Scientist: A phenylalanine sits on a target helix in the middle of this site, touched by both helices of our 78-residue minibinder. The target is a PPM-type phosphatase domain-containing protein from Bdellovibrionales.

Target sequence: MADDNEKKLKIQIQELESELKLKNEEVMIYRQELIKFSKQLDSLMSTVSIDMKFLTEIQKILTPTHLPNIPGFEVSRKFVYGTKSGGDYFDFFEFEDKFRFGLMVASSSGYAMSAIFLSFILKFSHALQAKKGIPPEQILQKVGEELKAAASLKDLTHAFYAIVDRRDYSLRFCSVGKILGFYSAPNRPIQVLTSSVSPFGQHFSEVLTAAQIELEPGSRLCIVTDGLSDVLGADRITQIITEKSKNSVHELRNELLFQAQQQTGLQDPDRDQTVVVIDVAGTVIKLAKST

Starting binder: MRYPRFRRRRSRGSGDPFLRYLLEAVEQAEEILDIFDRMIERYEERGLFEVARHVASMQRYLERKYDEAVREVDREER

This is the structural model for those sequences.
């Protein structure tokens, strides 16, 4: 009777000890799995940290710290680094013809290193082709052919290239993919400058053509990369440009980036974001014609 | 540095705006090529040899474009 109760308790103790041993083994396995996962995460984060340092260094080299002084134009540009892949490229160009200047805005969708590589192809392809103010469609055609020859991956490059002639304030431009332009002239609806041409990549085969607009006194041109326009959308960007029509080029630029940050709630965006805002002065067109 | 500063070997006093732009592009390439050398070294130090090989492949392509640009500078100065 008391002996039977003692035997039951001994069996219960042995069962509890066995269960405790099994649970301790399970905890050990989970600890080992957590350690393994932590090491994998640390390795990934170390690789990303190295890439981001070099990416920042390269982007500073490729991004001019000083924009040229262009009579009759006020220019504002800002670039925000993304935390993931992508590479934006922006440049202003001089020509032997001092009345002309050009700009290129581009975005590549590859991994960080591929995006840097494609951005550098853009820089050098333009530098080698731009000497005599070759038309924008011919410049981009050659860039697209170079990227096609170099792209062995599924990387896509969106590009907008424009030449402004200060003699007649014409803007001749060519674009592929999703680099959006927004042209705002007084008392007119905003004109969205877009392209039906697929972005550059391994299968690029289209013959590019240019479009042209006349830049009016007091007008504004805003150019954004797809890292921004994919967040806000063209309609929201149009609304912001309209609401900030009386604000400086710098204030509009900052507002676009701020609204994108508010919409994602991210401190830093996933992809690179570039905004270029250009104001045409209200009085300078007649000076170019009087010379 | 494996890629010496190009502009240190050439006059920076050129009045030609396009030649100045092209020389700037060459200088940027030299700096970026040096960064690729450092990237390769860092990845190899961490045992990331496949990543280092990928960067080296991209560097070789950039070297070809750099050499092409240097030849164009030489043509422009003739």
């Amino acid at each position: 009777m008391a002996d039977d109760n003692e035997k039951k308790l001994k069996i219960q103790i042995q069962e509890l000890e066995s269960e405790l041993k099994l649970k301790n083994e399970e905890v050990m396995i989970y600890r080992q799995e957590l350690i393994k996962f932590s090491k994998q995460l640390d390795s990934l984060m170390s690789t990303v940290s190295i890439d981001m340092k070099f990416l920042t260094e390269i982007q500073k080299i490729l991004t001019p710290t000083h924009l040229p002084n262009i009579p009759g134009f006020e220019v504002s540009r800002k670039f925000v680094y993304g935390t993931k892949s992508g590479g934006d490229y922006f440049d202003f160009f001089e020509f032997e013809d001092k009345f002309r200047f050009g700009l290129m805005v581009a975005s590549s969708s590859g991994y960080a290193m591929s995006a840097i590589f494609l951005s550098f192809i853009l820089k050098f392809s333009h530098a080698l082709q731009a000497k005599k103010g070759i038309p924008p469609e011919q410049i981009l055609q050659k860039v697209g052919e170079e990227l096609k020859a170099a792209a062995s991956l599924k990387d896509l490059t969106h590009a907008f290239y424009a030449i402004v002639d200060r003699r007649d304030y014409s803007l001749r431009f060519c674009s592929v993919g999703k680099i959006l332009g927004f042209y705002s002239a007084p008392n007119r609806p905003i004109q969205v400058l877009t392209s039906s041409v697929s972005p550059f990549g391994q299968h690029f085969s289209e013959v590019l053509t240019a479009a042209q607009i006349e830049l009016e006194p007091g007008s504004r041109l805003c150019i954004v990369t797809d890292g921004l326009s994919d967040v806000l959308g063209a309609d929201r960007i149009t609304q912001i440009i309209t609401e900030k029509s009386k604000n400086s080029v710098h204030e509009l630029r900052n507002e676009l980036l701020f609204q994108a940050q508010q919409q994602t709630g991210l401190q830093d965006p996933d992809r690179d974001q570039t905004v270029v805002v250009i104001d045409v002065a209200g009085t300078v067109i007649k000076l170019a014609k009087s010379t | 540095m494996r890629y010496p500063r190009f502009r240190r070997r050439r006059s920076r006093g050129s009045g030609d705006p396009f030649l100045r732009y092209l020389l700037e592009a060459v200088e940027q390439a030299e700096e970026i090529l040096d960064i690729f050398d450092r990237m390769i070294e860092r990845y190899e130090e961490r045992g990331l040899f496949e990543v280092a090989r990928h960067v080296a492949s991209m560097q070789r392509y950039l070297e070809r474009k750099y050499d092409e640009a240097v030849r164009e500078v030489d043509r422009e100065e003739r």

That residue is the target's Phe124. What can we say about binding around it?

Colleague: Every structure and outcome we discuss is computed, and none is measured.

Scientist: I'm thinking about Ala29Leu, Tyr43Arg and Lys65Ile for the binder. Worth it?

Colleague: Probably not; binding is predicted to fall sharply. In the starting binder, Ala29 on helix 1 rests against target Phe120 and Phe124, Tyr43 hydrogen-bonds to target Asp51, and Lys65 on helix 2 forms a salt bridge with target Glu146. The mutant cannot be placed reliably, so its contacts are unknown. Leucine may crowd the phenylalanines, but any of these mutations could be responsible. The start remains the running best.

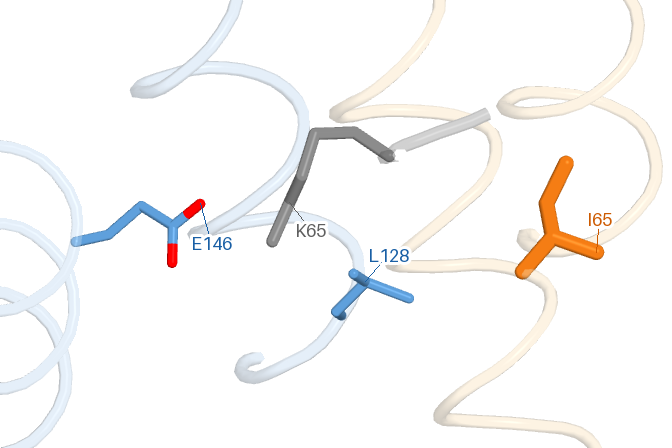
Lys65Ile overlaid on the earlier pose, with the old side chain gray, the new one orange, and target Leu128 and Glu146 blue. Only one of the repeated predictions is pictured each time, with dashes for its possible hydrogen bonds; the description keeps to bonds found in a majority of the models.

Scientist: Do Tyr21His and Glu76Leu strengthen the binder's hold?

Colleague: No, predicted binding stays roughly where it was, so neither is kept. Binder Tyr21 hydrogen-bonds to target Asp91 and lies against Phe93, His126 and Ala127, while binder Glu76 pairs with target Lys131. Neither replacement keeps a consistent contact, and the structures don't explain why that costs so little.

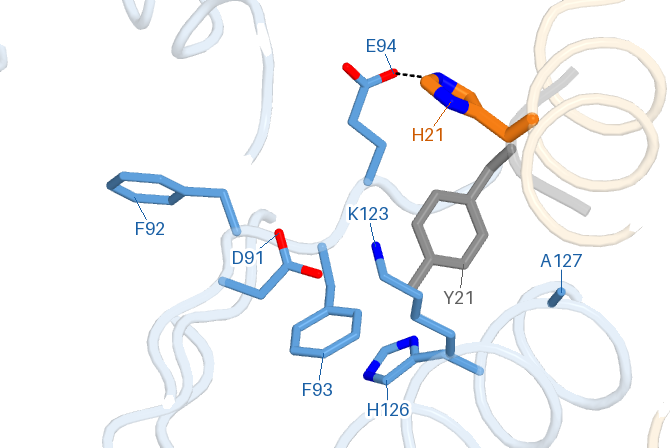
Tyr21His with target Asp91, Phe93, His126 and Ala127.

Scientist: Is a design with Leu22Glu, Ile35Leu and Phe36Tyr expected to enhance or reduce affinity?

Colleague: It's expected to reduce it, so the start stands. All three lie on binder helix 1. Leu22 sits against target Ala127, which glutamate only grazes. Leu35 keeps isoleucine's partners, target Phe54, Glu57 and Ile58. Tyr36 stays on target Ile58 but trades Ile116 for Phe117. A charge or hydroxyl may be unwelcome on these largely nonpolar surfaces.

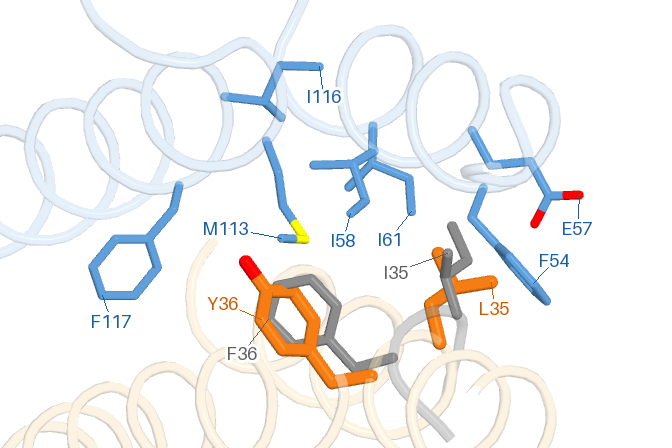
Ile35Leu and Phe36Tyr with target Phe54, Glu57, Ile58, Ile116 and Phe117.

Scientist: Any binding benefit from Tyr21Arg, Arg38Leu and Lys65Glu?

Colleague: None. The set is a predicted liability and is dropped. Binder Arg21 forms a salt bridge with target Asp91, but loses the ring's packing and approaches the target's positive Lys123. Binder Leu38 still touches target Phe54 but cannot pair with Glu57 as arginine does. Binder Glu65 meets target Phe124 and gives up the bridge to Glu146. Poorer charge matching is a plausible cause.

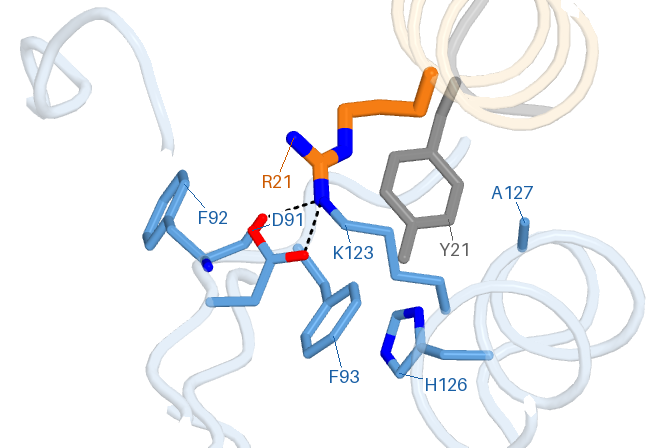
Tyr21Arg with target Asp91, Phe93, Lys123 and His126.

Scientist: Do Ala29Phe, Phe36His and Tyr43Leu cost us anything?

Colleague: Yes, a great deal of predicted binding is lost, and we stay with the start. No trustworthy bound arrangement emerges, so only the old contacts offer clues. Binder position 29 again gains bulk beside target Phe120 and Phe124, position 36 turns more polar beside target Ile58 and Ile116, and position 43 loses the hydroxyl that reaches target Asp51. Their effects can't be separated.

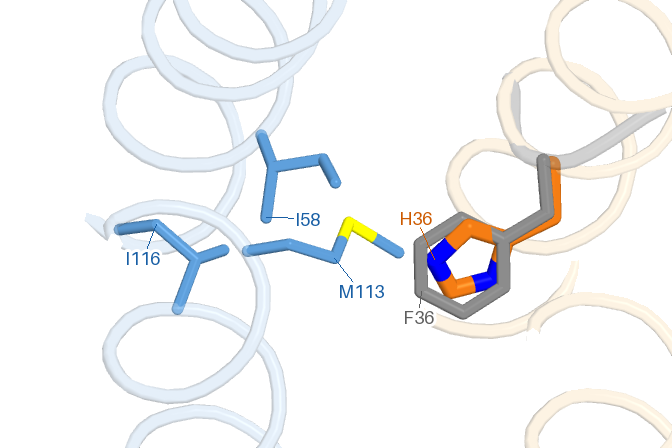
Phe36His with target Ile58, Met113 and Ile116.

Scientist: Do Leu48Arg and His54Tyr weaken the interaction?

Colleague: No, the modelled interaction tightens, and this design becomes the running best. Leu48, in a binder loop, touches target Thr47, whereas arginine finds no lasting partner. On binder helix 2, His54 only brushes target Met113, while tyrosine settles against both Met113 and Leu44. The larger ring probably covers that nonpolar patch better, though neither mutation is assessed alone.

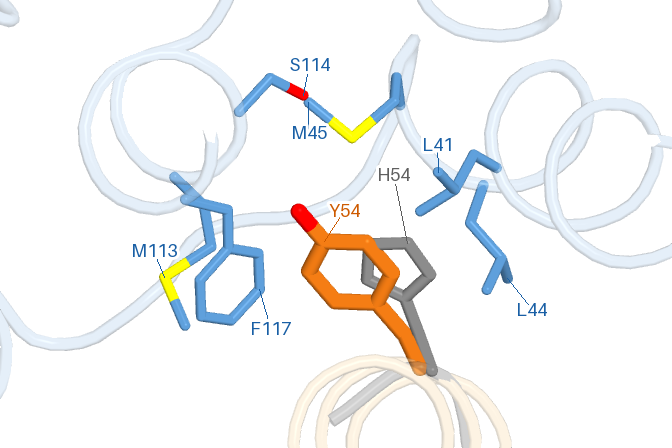
His54Tyr, with the old binder overlaid on the new pose, beside target Leu44, Met113 and Phe117.

Scientist: Would adding Arg20Met, Phe36Gln and Met39Ile be worth it?

Colleague: Probably not; binding is predicted to fall, so they're left out. On binder helix 1, position 20 loses a faint contact with target Glu94, and position 39 keeps target Phe54 while adding Met113. Binder Phe36 lies against target Ile58 and Phe120 in the running best, but glutamine meets Phe117 instead. A polar amide among those hydrophobic groups is my main suspect.

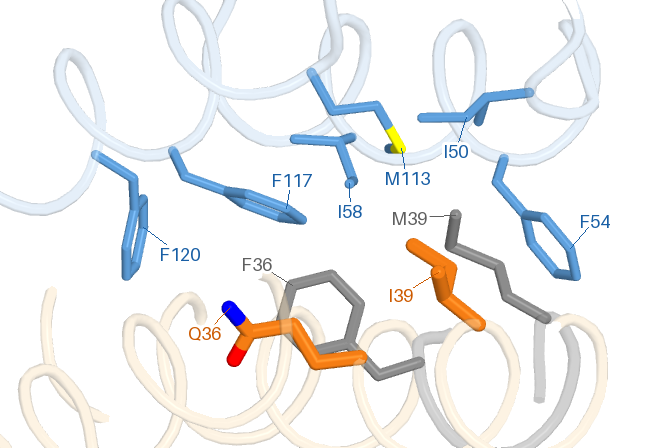
Met39Ile and Phe36Gln with target Phe54, Ile58, Met113, Phe117 and Phe120.

Scientist: Does Phe18Tyr strengthen the hold on the target?

Colleague: No, computed binding is about the same, and phenylalanine stays. Near the start of binder helix 1, Phe18 leans on target Lys131. Tyrosine also reaches target Ala127 and Ala130 and hydrogen-bonds to the Ala127 backbone. That bond may merely repay the cost of taking the hydroxyl out of water.

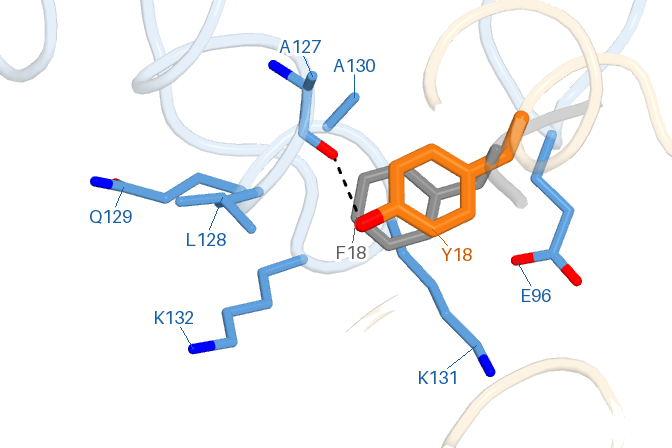
Phe18Tyr with target Ala127, Ala130 and Lys131.

Scientist: Should Asp16Asn be affinity-enhancing or affinity-reducing?

Colleague: It's expected to be neither, and it isn't kept. Asp16, in the loop before binder helix 1, has no stable partner in the running best, and asparagine only skims target Glu96, so there seems little repulsion to relieve. Elsewhere, binder Tyr43 loses its hydrogen bond and packing with target Asp51.

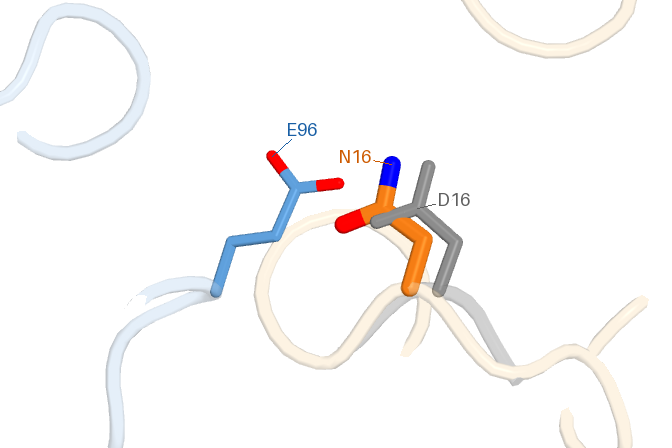
Asp16Asn with target Glu96.

Scientist: Any benefit from Met58Trp, Arg60Gln and Ala69Leu?

Colleague: Yes, a predicted binding benefit, and all three join the running best. They sit on binder helix 2. Trp58 lies against target Phe117 as methionine does, but offers a broader surface. Ala69 scarcely reaches target Leu128, whereas leucine engages both Leu128 and Phe124. Binder position 60 stays off the target with either side chain. Fuller hydrophobic packing likely explains the gain, but no single mutation can claim it.

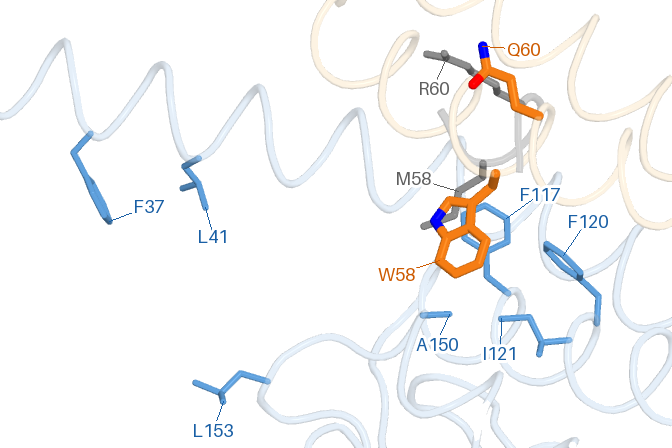
Met58Trp and Arg60Gln with target Phe117, Phe120, Ile121 and Ala150.

Scientist: Do Gln28Met, Ala29Ser and Glu76Asp cost us any binding?

Colleague: Yes, a loss is predicted, so the running best is unchanged. Binder Gln28 hydrogen-bonds to the backbone of target Ile61. Methionine adds packing with target Leu62 and Lys123 but cannot donate that bond. Binder Ser29 makes less contact with target Phe124 than alanine does. Binder Asp76 looks helpful, exchanging a nearby like charge, target Glu96, for a salt bridge with Lys131. Presumably the changes on helix 1 outweigh it.

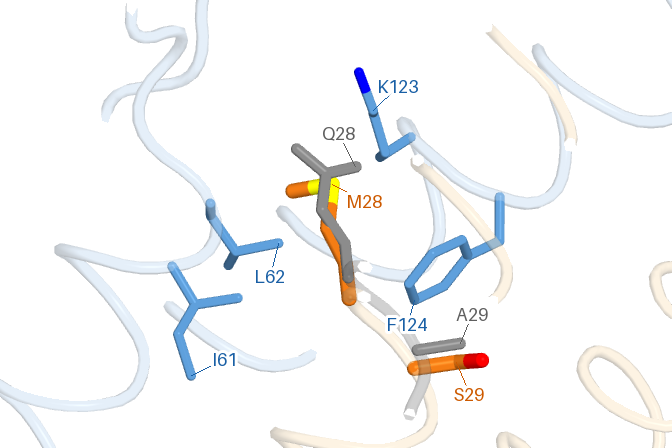
Gln28Met and Ala29Ser with target Ile61, Leu62, Lys123 and Phe124.

Scientist: In this newer background, does Phe18Tyr weaken the interaction?

Colleague: No, the modelled interaction is essentially unaffected, and Phe18 stays in the binder. Both rings contact target Glu96, Ala130 and Lys131. Tyrosine again adds a hydrogen bond to the target's Ala127 backbone, with no apparent net advantage.

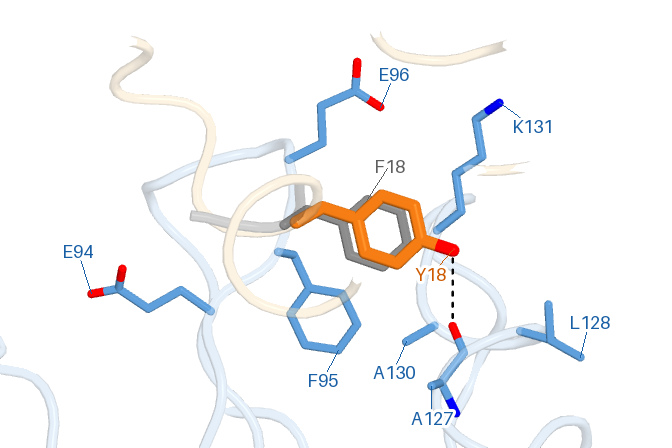
Phe18Tyr with target Glu96, Ala127, Ala130 and Lys131.

Scientist: What about Ile35Val? Worth it?

Colleague: Not for binding; no change is expected, so isoleucine stays. Valine is a carbon smaller yet reaches the same target residues, Phe54, Glu57 and Ile58. Elsewhere, binder Phe18 picks up target Phe95, and binder Met39 picks up target Met113. This spot on helix 1 seems to tolerate a slightly smaller branched side chain.

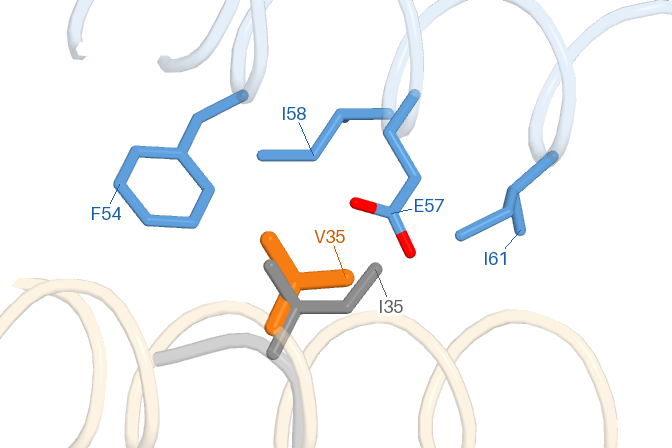
Ile35Val with target Phe54, Glu57, Ile58 and Ile61.

Scientist: Does Phe36Leu strengthen the binder's hold?

Colleague: Yes, it strengthens predicted binding and enters the running best. Binder Phe36 contacts target Phe120, while leucine contacts both Phe117 and Phe120. Along helix 1, binder Phe18, Arg38 and Met39 gain contacts with target Phe95, Phe54 and Phe117, respectively. Leucine may fit between the rings more easily while remaining entirely nonpolar, unlike tyrosine, histidine or glutamine.

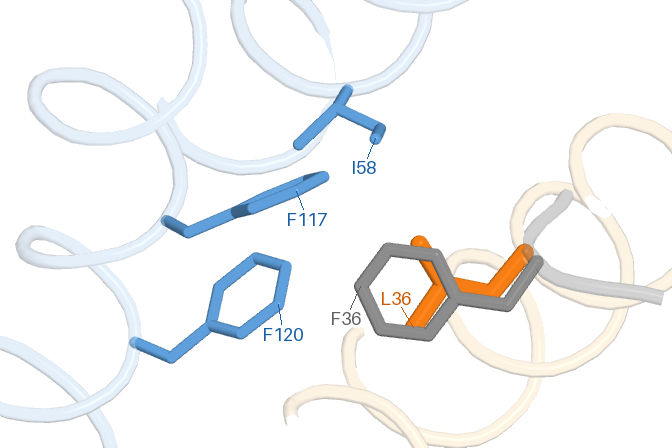
Phe36Leu with target Ile58, Phe117 and Phe120.

Scientist: Which design is best overall?

Colleague: That one, carrying Phe36Leu, Leu48Arg, His54Tyr, Met58Trp, Arg60Gln and Ala69Leu. It is predicted to bind far better than the start, with a confidently modelled interface.

Its sequence is: MRYPRFRRRRSRGSGDPFLRYLLEAVEQAEEILDILDRMIERYEERGRFEVARYVASWQQYLERKYDELVREVDREER

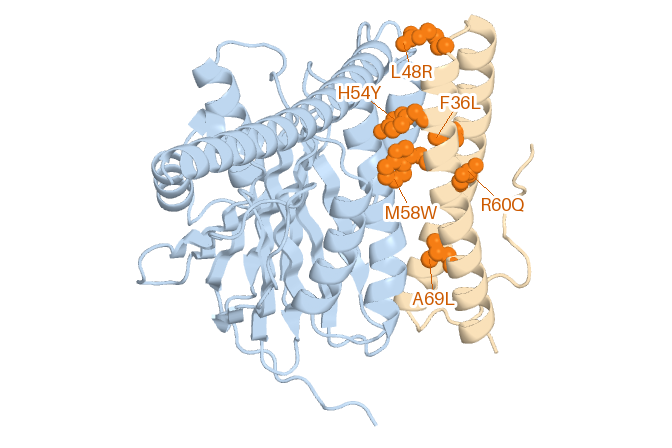
The whole final complex, with the target pale blue, the binder pale orange, and side chains that differ from the start as orange spheres.

Scientist: So what does this target want from a binder?

Colleague: The predictions favor two helices covering its hydrophobic ridge of Met113, Phe117, Phe120, Phe124 and Leu128. Leucine at binder position 36 has the clearest support, since it helps as a lone mutation. Large aromatics at binder positions 54 and 58 and leucine at 69 are favored within combinations. Binder Ile32, Ile35 and Met39 supply nonpolar cover for the neighboring target helix around Phe54 and Ile58, with valine tolerated at 35.

They also favor keeping the binder's small Ala29 against target Phe124, its Gln28 bonded to the target's Ile61 backbone, and its positive Arg38 and Lys65 opposite target Glu57 and Glu146. What they suggest avoiding in the binder, though only from grouped mutations, is bulk or polarity at 29, polar groups at 36, a negative charge at 22, replacing Tyr43, and breaking those salt bridges.